# Reading a minibinder interface on complement C1q-like protein 4

The target is complement C1q-like protein 4 from Procambarus clarkii.

Target sequence: MSPRGLIMAALLVISTQQDVTLPTETGFRPRPMVTVSPPTTDSNTTLPALAPGSDVAFTVKKAANLTMTLPATVIFQEVVTNAGEAWHQNSSEFVVPVDGGYFLTFNAVGGNSSDFTMALLKNKVPQVTAYGTLSHFEHSSNSVFLELHRGDVVSLQLQEGMIYDHPFNETYTTFTGFLVYHI

Starting minibinder: HTEEERRQMERDAREIERKIPELAKLNPEVAAAMRKILEKSLGQPTGLANLLVVAEIALASGGLIGAMPNFDN

Modelled complex:
């Protein structure tokens, strides 16, 4: 699968979650069961250095309040895409592997009768924030384009409130990032 | 680059350029930033393909990108 195909598959999941671009009233439901083959990680102990022009991309999904102690890092349970192996699942952080311009976007849904505040952090400094008002399962999102340097750490932080993710296969909480140009 | 890669980069760049005026109607600051990002992505085949995806997302969201870098510094 080409790197472009991996990014497009991850973004299709995000687009269908917003339900703004693909309303279907004919009984056909665009519900992709995204079983995207993750990028193959070499199993040996020597990972190759990134080739010039290599993709760096991640999409992660399914996050819930694991604790009521806030602020807390948003912990993602599933990895959809991890090209360049820069998403660190154990910490739920993107660690920038190469200097470049990156697009980053996230989506979340608030809990029933709860608000929420979620921030995208670079090196623990907030860059953009999504706010869901006190409502019933309100969606909120934000996106950012950043020039980042190798070793920068990007994560999401739930600063207040509660987020909800569907108990079955449907997904509301997502975080996607990808390299656009090298510096 | 192979000749096919060059042609694909040219097609992607033209498609991005066509979307920029539409984006400017929604969010002029995002459109201006997209022009600068396009310049930085020239000669990078993966970069142009990815930028086209960013442009499509920006249009679908009504031009909502919460922050862009300051390229004048």
């Amino acid at each position: 699968m080409s790197p472009r195909g991996l990014i497009m598959a991850a973004l299709l999941v995000i687009s269908t979650q917003q339900d703004v671009t693909l309303p279907t009233e004919t009984g056909f439901r665009p519900r992709p069961m995204v079983t995207v083959s993750p990028p193959t990680t070499d199993s040996n102990t020597t990972l190759p250095a990134l080739a010039p022009g290599s993709d760096v991309a991640f999409t992660v999904k399914k996050a819930a309040n694991l604790t009521m102690t806030l602020p807390a890092t948003v912990i993602f349970q599933e990895v959809v895409t991890n090209a360049g192996e820069a998403w660190h699942q154990n910490s739920s952080e993107f660690v920038v592997p190469v200097d470049g311009g990156y697009f980053l976007t996230f989506n979340a849904v608030g809990g029933n009768s709860s608000d929420f505040t979620m921030a995208l952090l670079k090196n623990k400094v907030p860059q953009v924030t999504a706010y869901g008002t006190l409502s019933h399962f309100e969606h909120s999102s934000n996106s950012v384009f950043l020039e980042l340097h190798r070793g920068d750490v990007v994560s999401l932080q739930l600063q207040e409130g509660m987020i909800y993710d569907h108990p079955f296969n449907e997904t509301y909480t997502t975080f996607t990032g990808f390299l656009v140009y090298h510096i | 680059h192979t000749e096919e890669e060059r042609r694909q980069m040219e097609r992607d760049a033209r498609e991005i350029e066509r979307k920029i005026p539409e984006l400017a109607k929604l969010n002029p600051e995002v459109a201006a930033a997209m022009r600068k990002i396009l310049e930085k992505s020239l000669g990078q085949p993966t970069g142009l393909a990815n930028l086209l995806v960013v442009a499509e997302i920006a249009l679908a969201s009504g031009g909502l990108i919460g922050a862009m870098p300051n390229f004048d510094n």

All structures and binding effects here are computed predictions, not measurements.

## The binder's C-terminal loop and helix 3

In which direction does binding move when the binder takes L64->I and M68->D? Sharply downward, by prediction, so the starting design remains the incumbent. Position 64 has no steady contact either way. M68 lies against target F145, whereas aspartate offers it only a backbone hydrogen bond. The pose shifts, and binder A67 and P69 lose their hold on target V144 and F145. A charge probably suits this aromatic surface poorly, though neither substitution is tested alone.

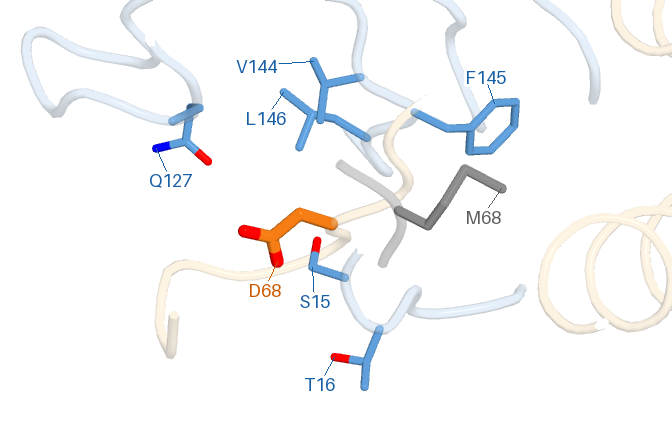
M68->D near target V144, F145 and L146, with the old side chain gray, the new one orange and target residues blue. Dashes in these pictures mark polar contacts in a single prediction; the text goes by what most predictions agree on, which may be fewer bonds.

Should you expect E56->A to boost binding? No, a steep decline is predicted. The mutant cannot be placed reliably on the target, yet E56, in helix 3, has no steady target contact to lose. The contacts do not explain this result.

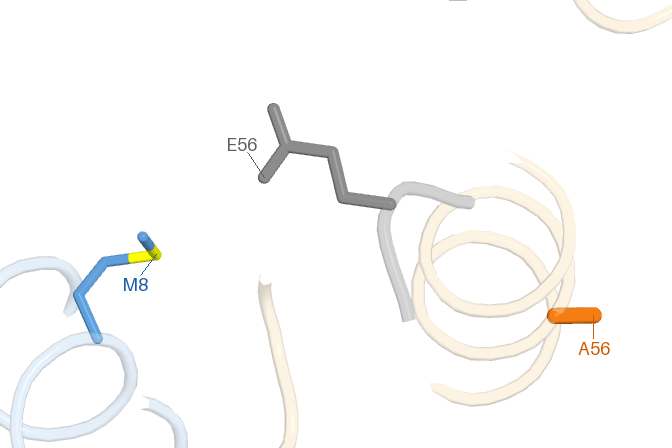
E56->A overlaid on the earlier pose, near target M8.

Is the V54->K, F71->I mutant worth synthesizing for tighter binding? No, it is predicted to bind far worse, with no dependable pose. Binder V54 nestles against target F103 and F178, while F71, in the loop, only grazes target E147 and Y181. Burying lysine's charge between aromatic rings is the likelier problem.

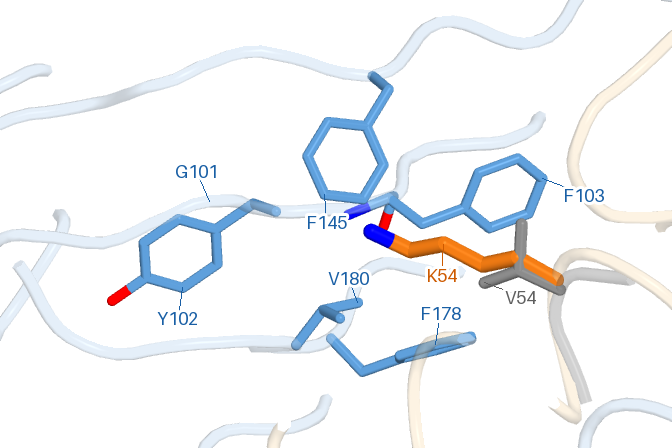
V54->K overlaid on the earlier pose, near target F103, F145 and F178.

Which way do I65->L, A67->E and F71->M move binding? Far downward, in the model. Binder residue 65 trades target S143 and V144 for F103. Residue 67 gives up its contact with target V144 and its backbone bond to F145, merely brushing that region, and residue 71 stays peripheral. In the shifted pose, binder G66 also loses its hydrogen bonds to target N142 and S143. The loop appears to depend on this backbone pairing with the target strand.

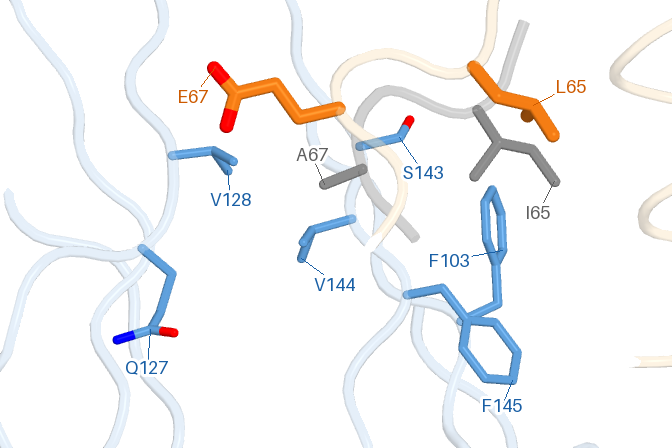
A67->E and I65->L near target F103, Q127, S143, V144 and F145.

## Helix 2 and the loop that follows

Would I37->F with Q44->M boost binding? No, expect a large predicted decline, with no trustworthy pose. Binder I37 fits against target F145 and Y181, while Q44 touches Y181 and hydrogen-bonds to the target's H182 backbone. Phenylalanine may crowd the rings, and methionine cannot replace that bond, but the two effects are not separated.

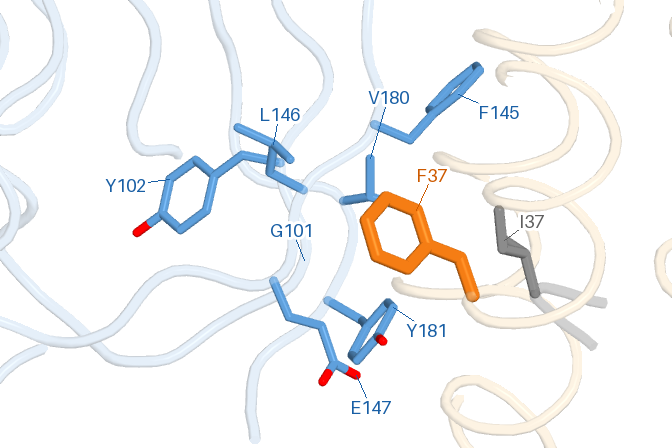
I37->F near target F145, V180 and Y181.

If tighter binding is the goal, is S41->V worth making? Yes, binding is predicted to improve, and this mutant becomes the incumbent. Serine only skims target V180 and Y181, whereas valine settles against V180, a nonpolar match. The pose shifts, bringing binder V54 onto target F145 and binder P69 onto target E147. The gain comes despite losing Q44's contacts and the salt bridge from binder K40 to target E147, which suggests neither is essential.

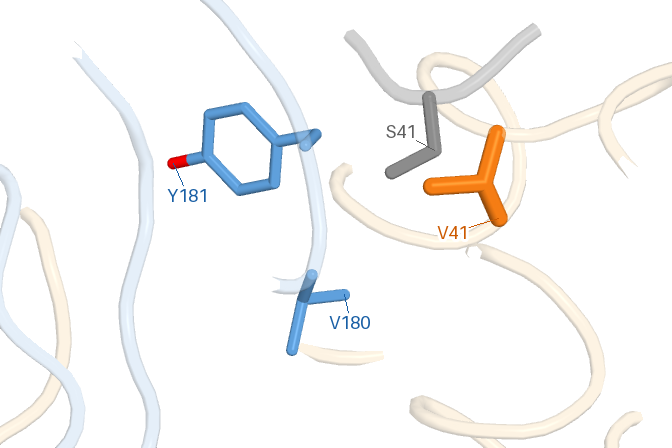
S41->V beside target V180 and Y181.

## The aromatic patch and neighboring strands

What direction does binding take with I57->M and A67->K? Upward, by prediction, and the incumbent now carries both alongside V41. As the pose shifts, flexible M57 in helix 3 keeps contact with target F103 and reaches T105 too. K67 retains the backbone bond to target F145, lies along V144 and L146, and hydrogen-bonds to Q127. Lysine's hydrocarbon stem and polar tip seem suited to this mixed surface, although either substitution could contribute.

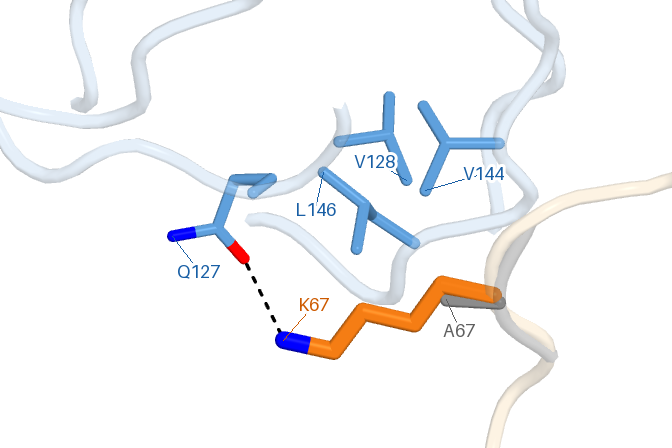
A67->K near target Q127, V128, V144 and L146.

Is a boost likely from K67->I? No, predicted binding falls steeply. Isoleucine loses all of lysine's contacts and only brushes target S143. The pose moves, pulling binder V41 and L51 off target V180 and binder V53 off F178. The K40 salt bridge returns, and binder N70 and F71 find target L146 and F145, without compensating. This single substitution suggests that a branched, purely nonpolar side chain cannot stand in for lysine.

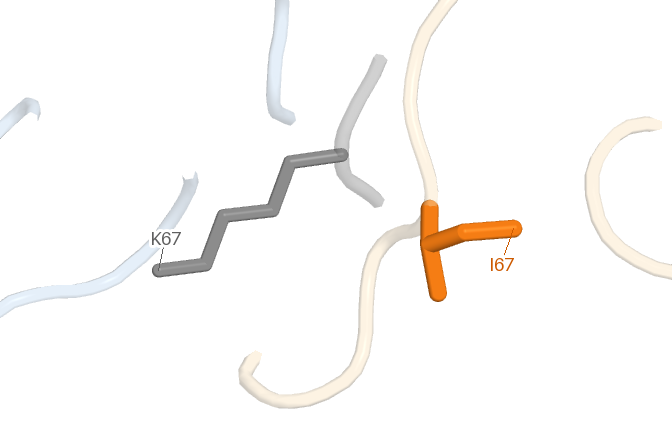
K67->I, with no target residue near enough to be drawn.

Does the L64->F, F71->N mutant merit synthesis as a tighter binder? No, it is expected to bind much worse, and its placement is uncertain. Binder L64 has no steady contact and F71 only glances off target E147 and Y181, so lost contacts do not account for the drop.

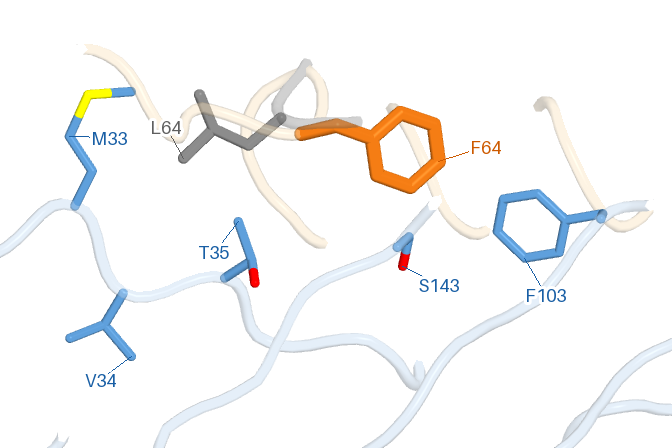
L64->F overlaid on the earlier pose, near target M33, V34, F103 and S143.

Where do K40->V and M57->Y take binding? Steeply downward in the prediction, leaving no reliable pose. Binder K40 rests on target Y181, and M57 on F103 and T105. Valine may be too short for the first site, and tyrosine too bulky and rigid for the second.

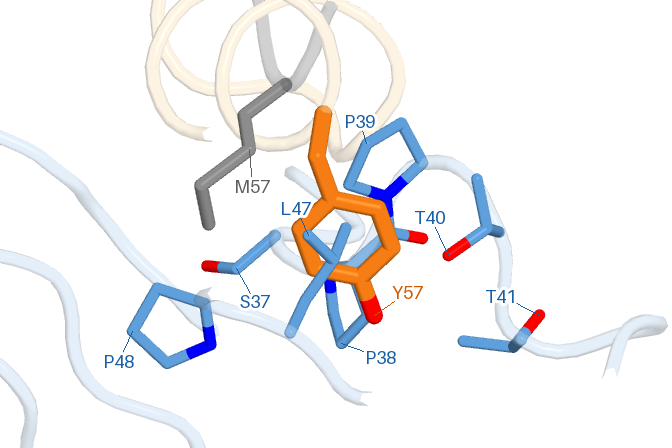
M57->Y overlaid on the earlier pose, near target P38, P39 and L47.

Should I37->Y, N50->M and M68->I together boost binding? No, a severe decline is computed, and the binder finds no convincing position. Binder I37 and M68 both touch target F145. Binder N50 lies against target F178 and hydrogen-bonds to S54 and the backbones of A51 and L179, which methionine cannot reproduce. Both aromatic replacements at position 37 occur in poor mutants, though always with other changes.

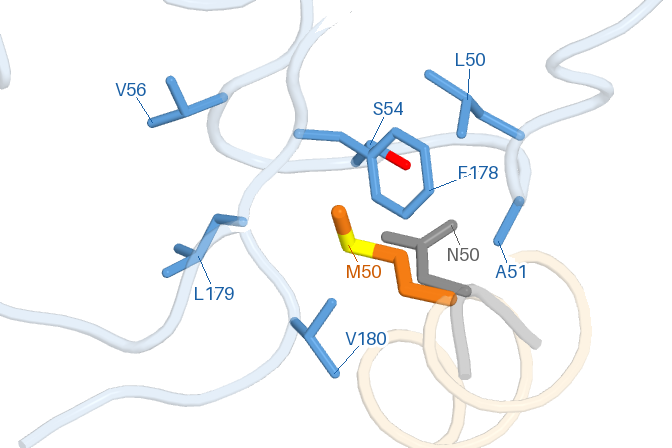
N50->M overlaid on the earlier pose, near target A51, S54, F178 and L179.

Would G47->R, K67->Q and M68->I be worth synthesizing for tighter binding? No, the mutant is predicted to bind far worse and has no settled pose. Binder G47 lies just beside target V180, where arginine may lack room. Glutamine is shorter than lysine and may not span target V144, L146 and Q127, while isoleucine may fit F145 less well than methionine. No one substitution can be singled out.

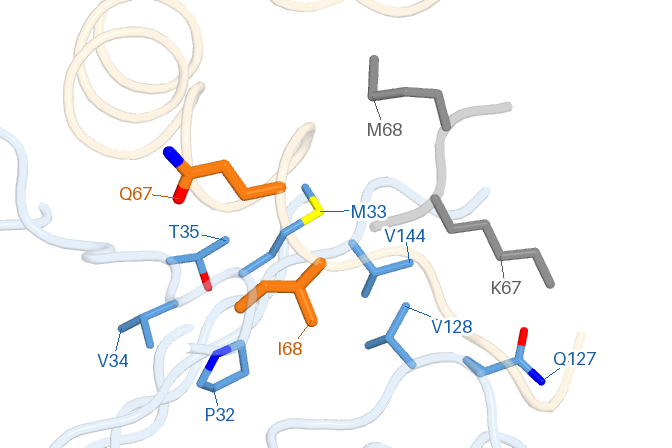
K67->Q and M68->I overlaid on the earlier pose, near target Q127, V128 and V144.

## Helix 3 and its surroundings

In which direction do E56->A and S61->D shift binding? Strongly downward, by prediction, with no credible pose. Neither binder residue has a steady target contact in the incumbent, so the interface offers no explanation. E56->A alone is already very damaging in the starting design, so this says little about aspartate at 61.

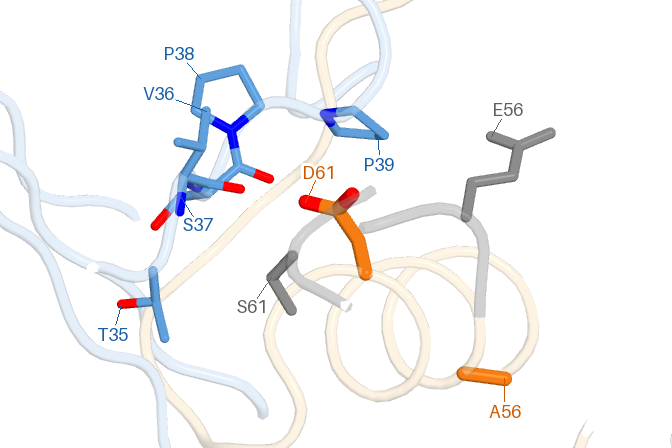
S61->D and E56->A overlaid on the earlier pose, near target T35, V36 and S37.

Can you expect a boost from Q44->R, S61->E and L64->K? Yes, one is predicted, and all three enter the incumbent. None of the old residues has a steady contact, nor does R44. E61 lightly touches target Q18 and S141, K64 skims N142 and S143, and binder V53 gains contact with target L11. Charged side chains may suit this polar rim, but such faint contacts explain little, and no substitution is isolated.

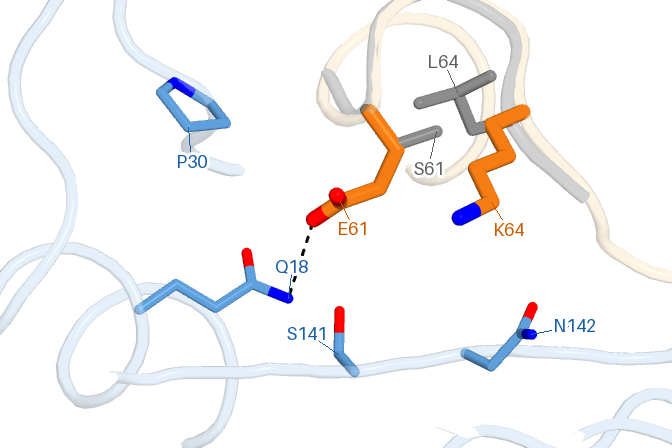
S61->E and L64->K near target Q18, S141 and N142.

Is A49->W with P69->T worth making for tighter binding? No, it is predicted to bind worse. Binder A49 touches target R4, whereas tryptophan finds no steady partner. P69 lies against target F145 and E147; threonine instead contacts L146 and E147 and hydrogen-bonds to the F145 and E147 backbones. The pose shifts: binder V41 moves from target V180 to Y181, and binder K67 leaves V144 while gaining contacts with Q127 and S143. The added hydrogen bonds apparently fail to offset the lost packing.

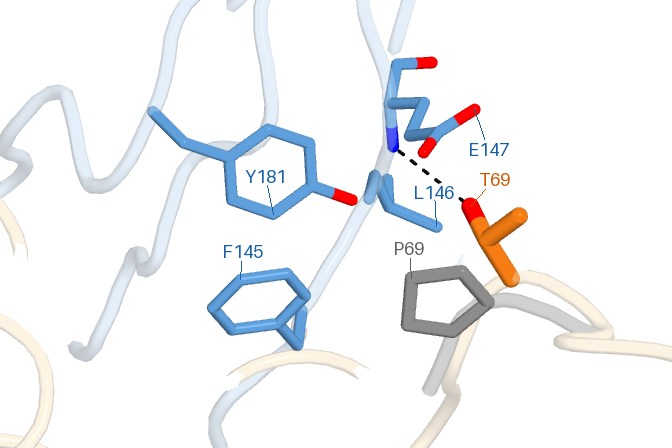
P69->T beside target F145, L146, E147 and Y181.

Which way does binding go with V53->A and V54->G? Far downward, as modelled, and no dependable pose remains. Binder V53 meets target I7, M8, L11 and F178, while V54 meets F103, F145 and F178. Shrinking both probably hollows out the hydrophobic center, and glycine may also destabilize helix 3.

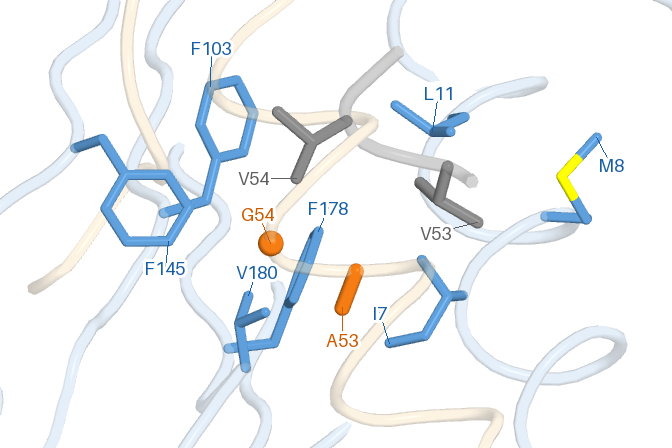
V53->A and V54->G overlaid on the earlier pose, near target L11, F103, F145 and F178.

Do V41->S and K67->D promise a boost? No, expect a large predicted loss, with the binder's position unresolved. Serine reverses the favorable valine substitution at target V180. Aspartate is short and negatively charged, and probably cannot both cover target V144 and L146 and reach Q127.

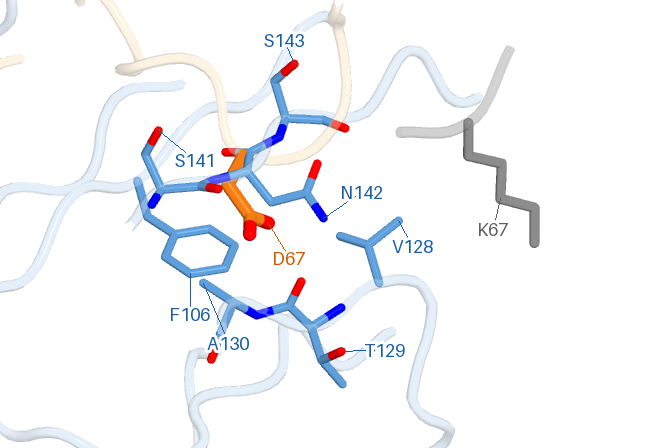
K67->D overlaid on the earlier pose, near target V128, N142 and S143.

## What the target asks of a binder

The best design carries S41->V, Q44->R, I57->M, S61->E, L64->K and A67->K. It has a confidently modelled interface and is predicted to bind far better than the start.

Final sequence: HTEEERRQMERDAREIERKIPELAKLNPEVAAAMRKILEKVLGRPTGLANLLVVAEMALAEGGKIGKMPNFDN

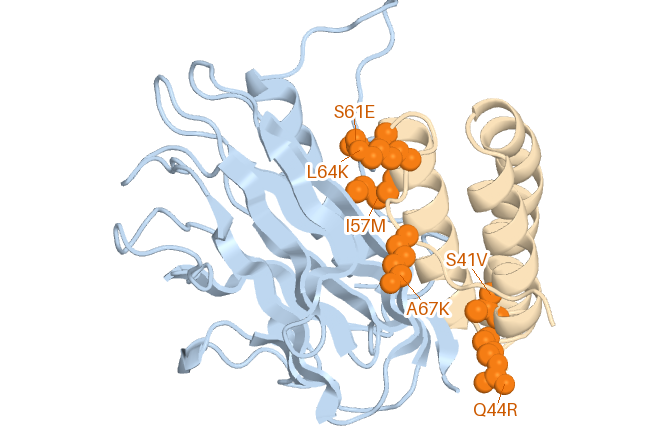
The final complex, with the target pale blue, the binder pale orange and side chains that differ from the start as orange spheres.

The predictions favor medium-sized nonpolar side chains over the target's hydrophobic face. Binder V53, V54 and M57 cover target L11, F103 and F178. Binder I37, M68 and P69 gather around target F145, and binder V41 and L51 meet V180.

They also favor a few well-placed polar groups: binder N50 bonding to the target's L179 backbone, binder D12 pairing with target R4, and binder K67 stretching across V144 and L146 to Q127. The backbones of binder G66 and K67 should stay paired with target S143 and F145. Charged residues are accommodated at binder positions 44, 61 and 64.

The predictions argue against isoleucine at binder position 67 and alanine at 56, even though E56 has no steady target contact. On weaker evidence from combined substitutions, they also disfavor aromatics at 37 or 57, a charge at 54 or 68, acidic residues at 67, and shrinking the valines at 53 and 54.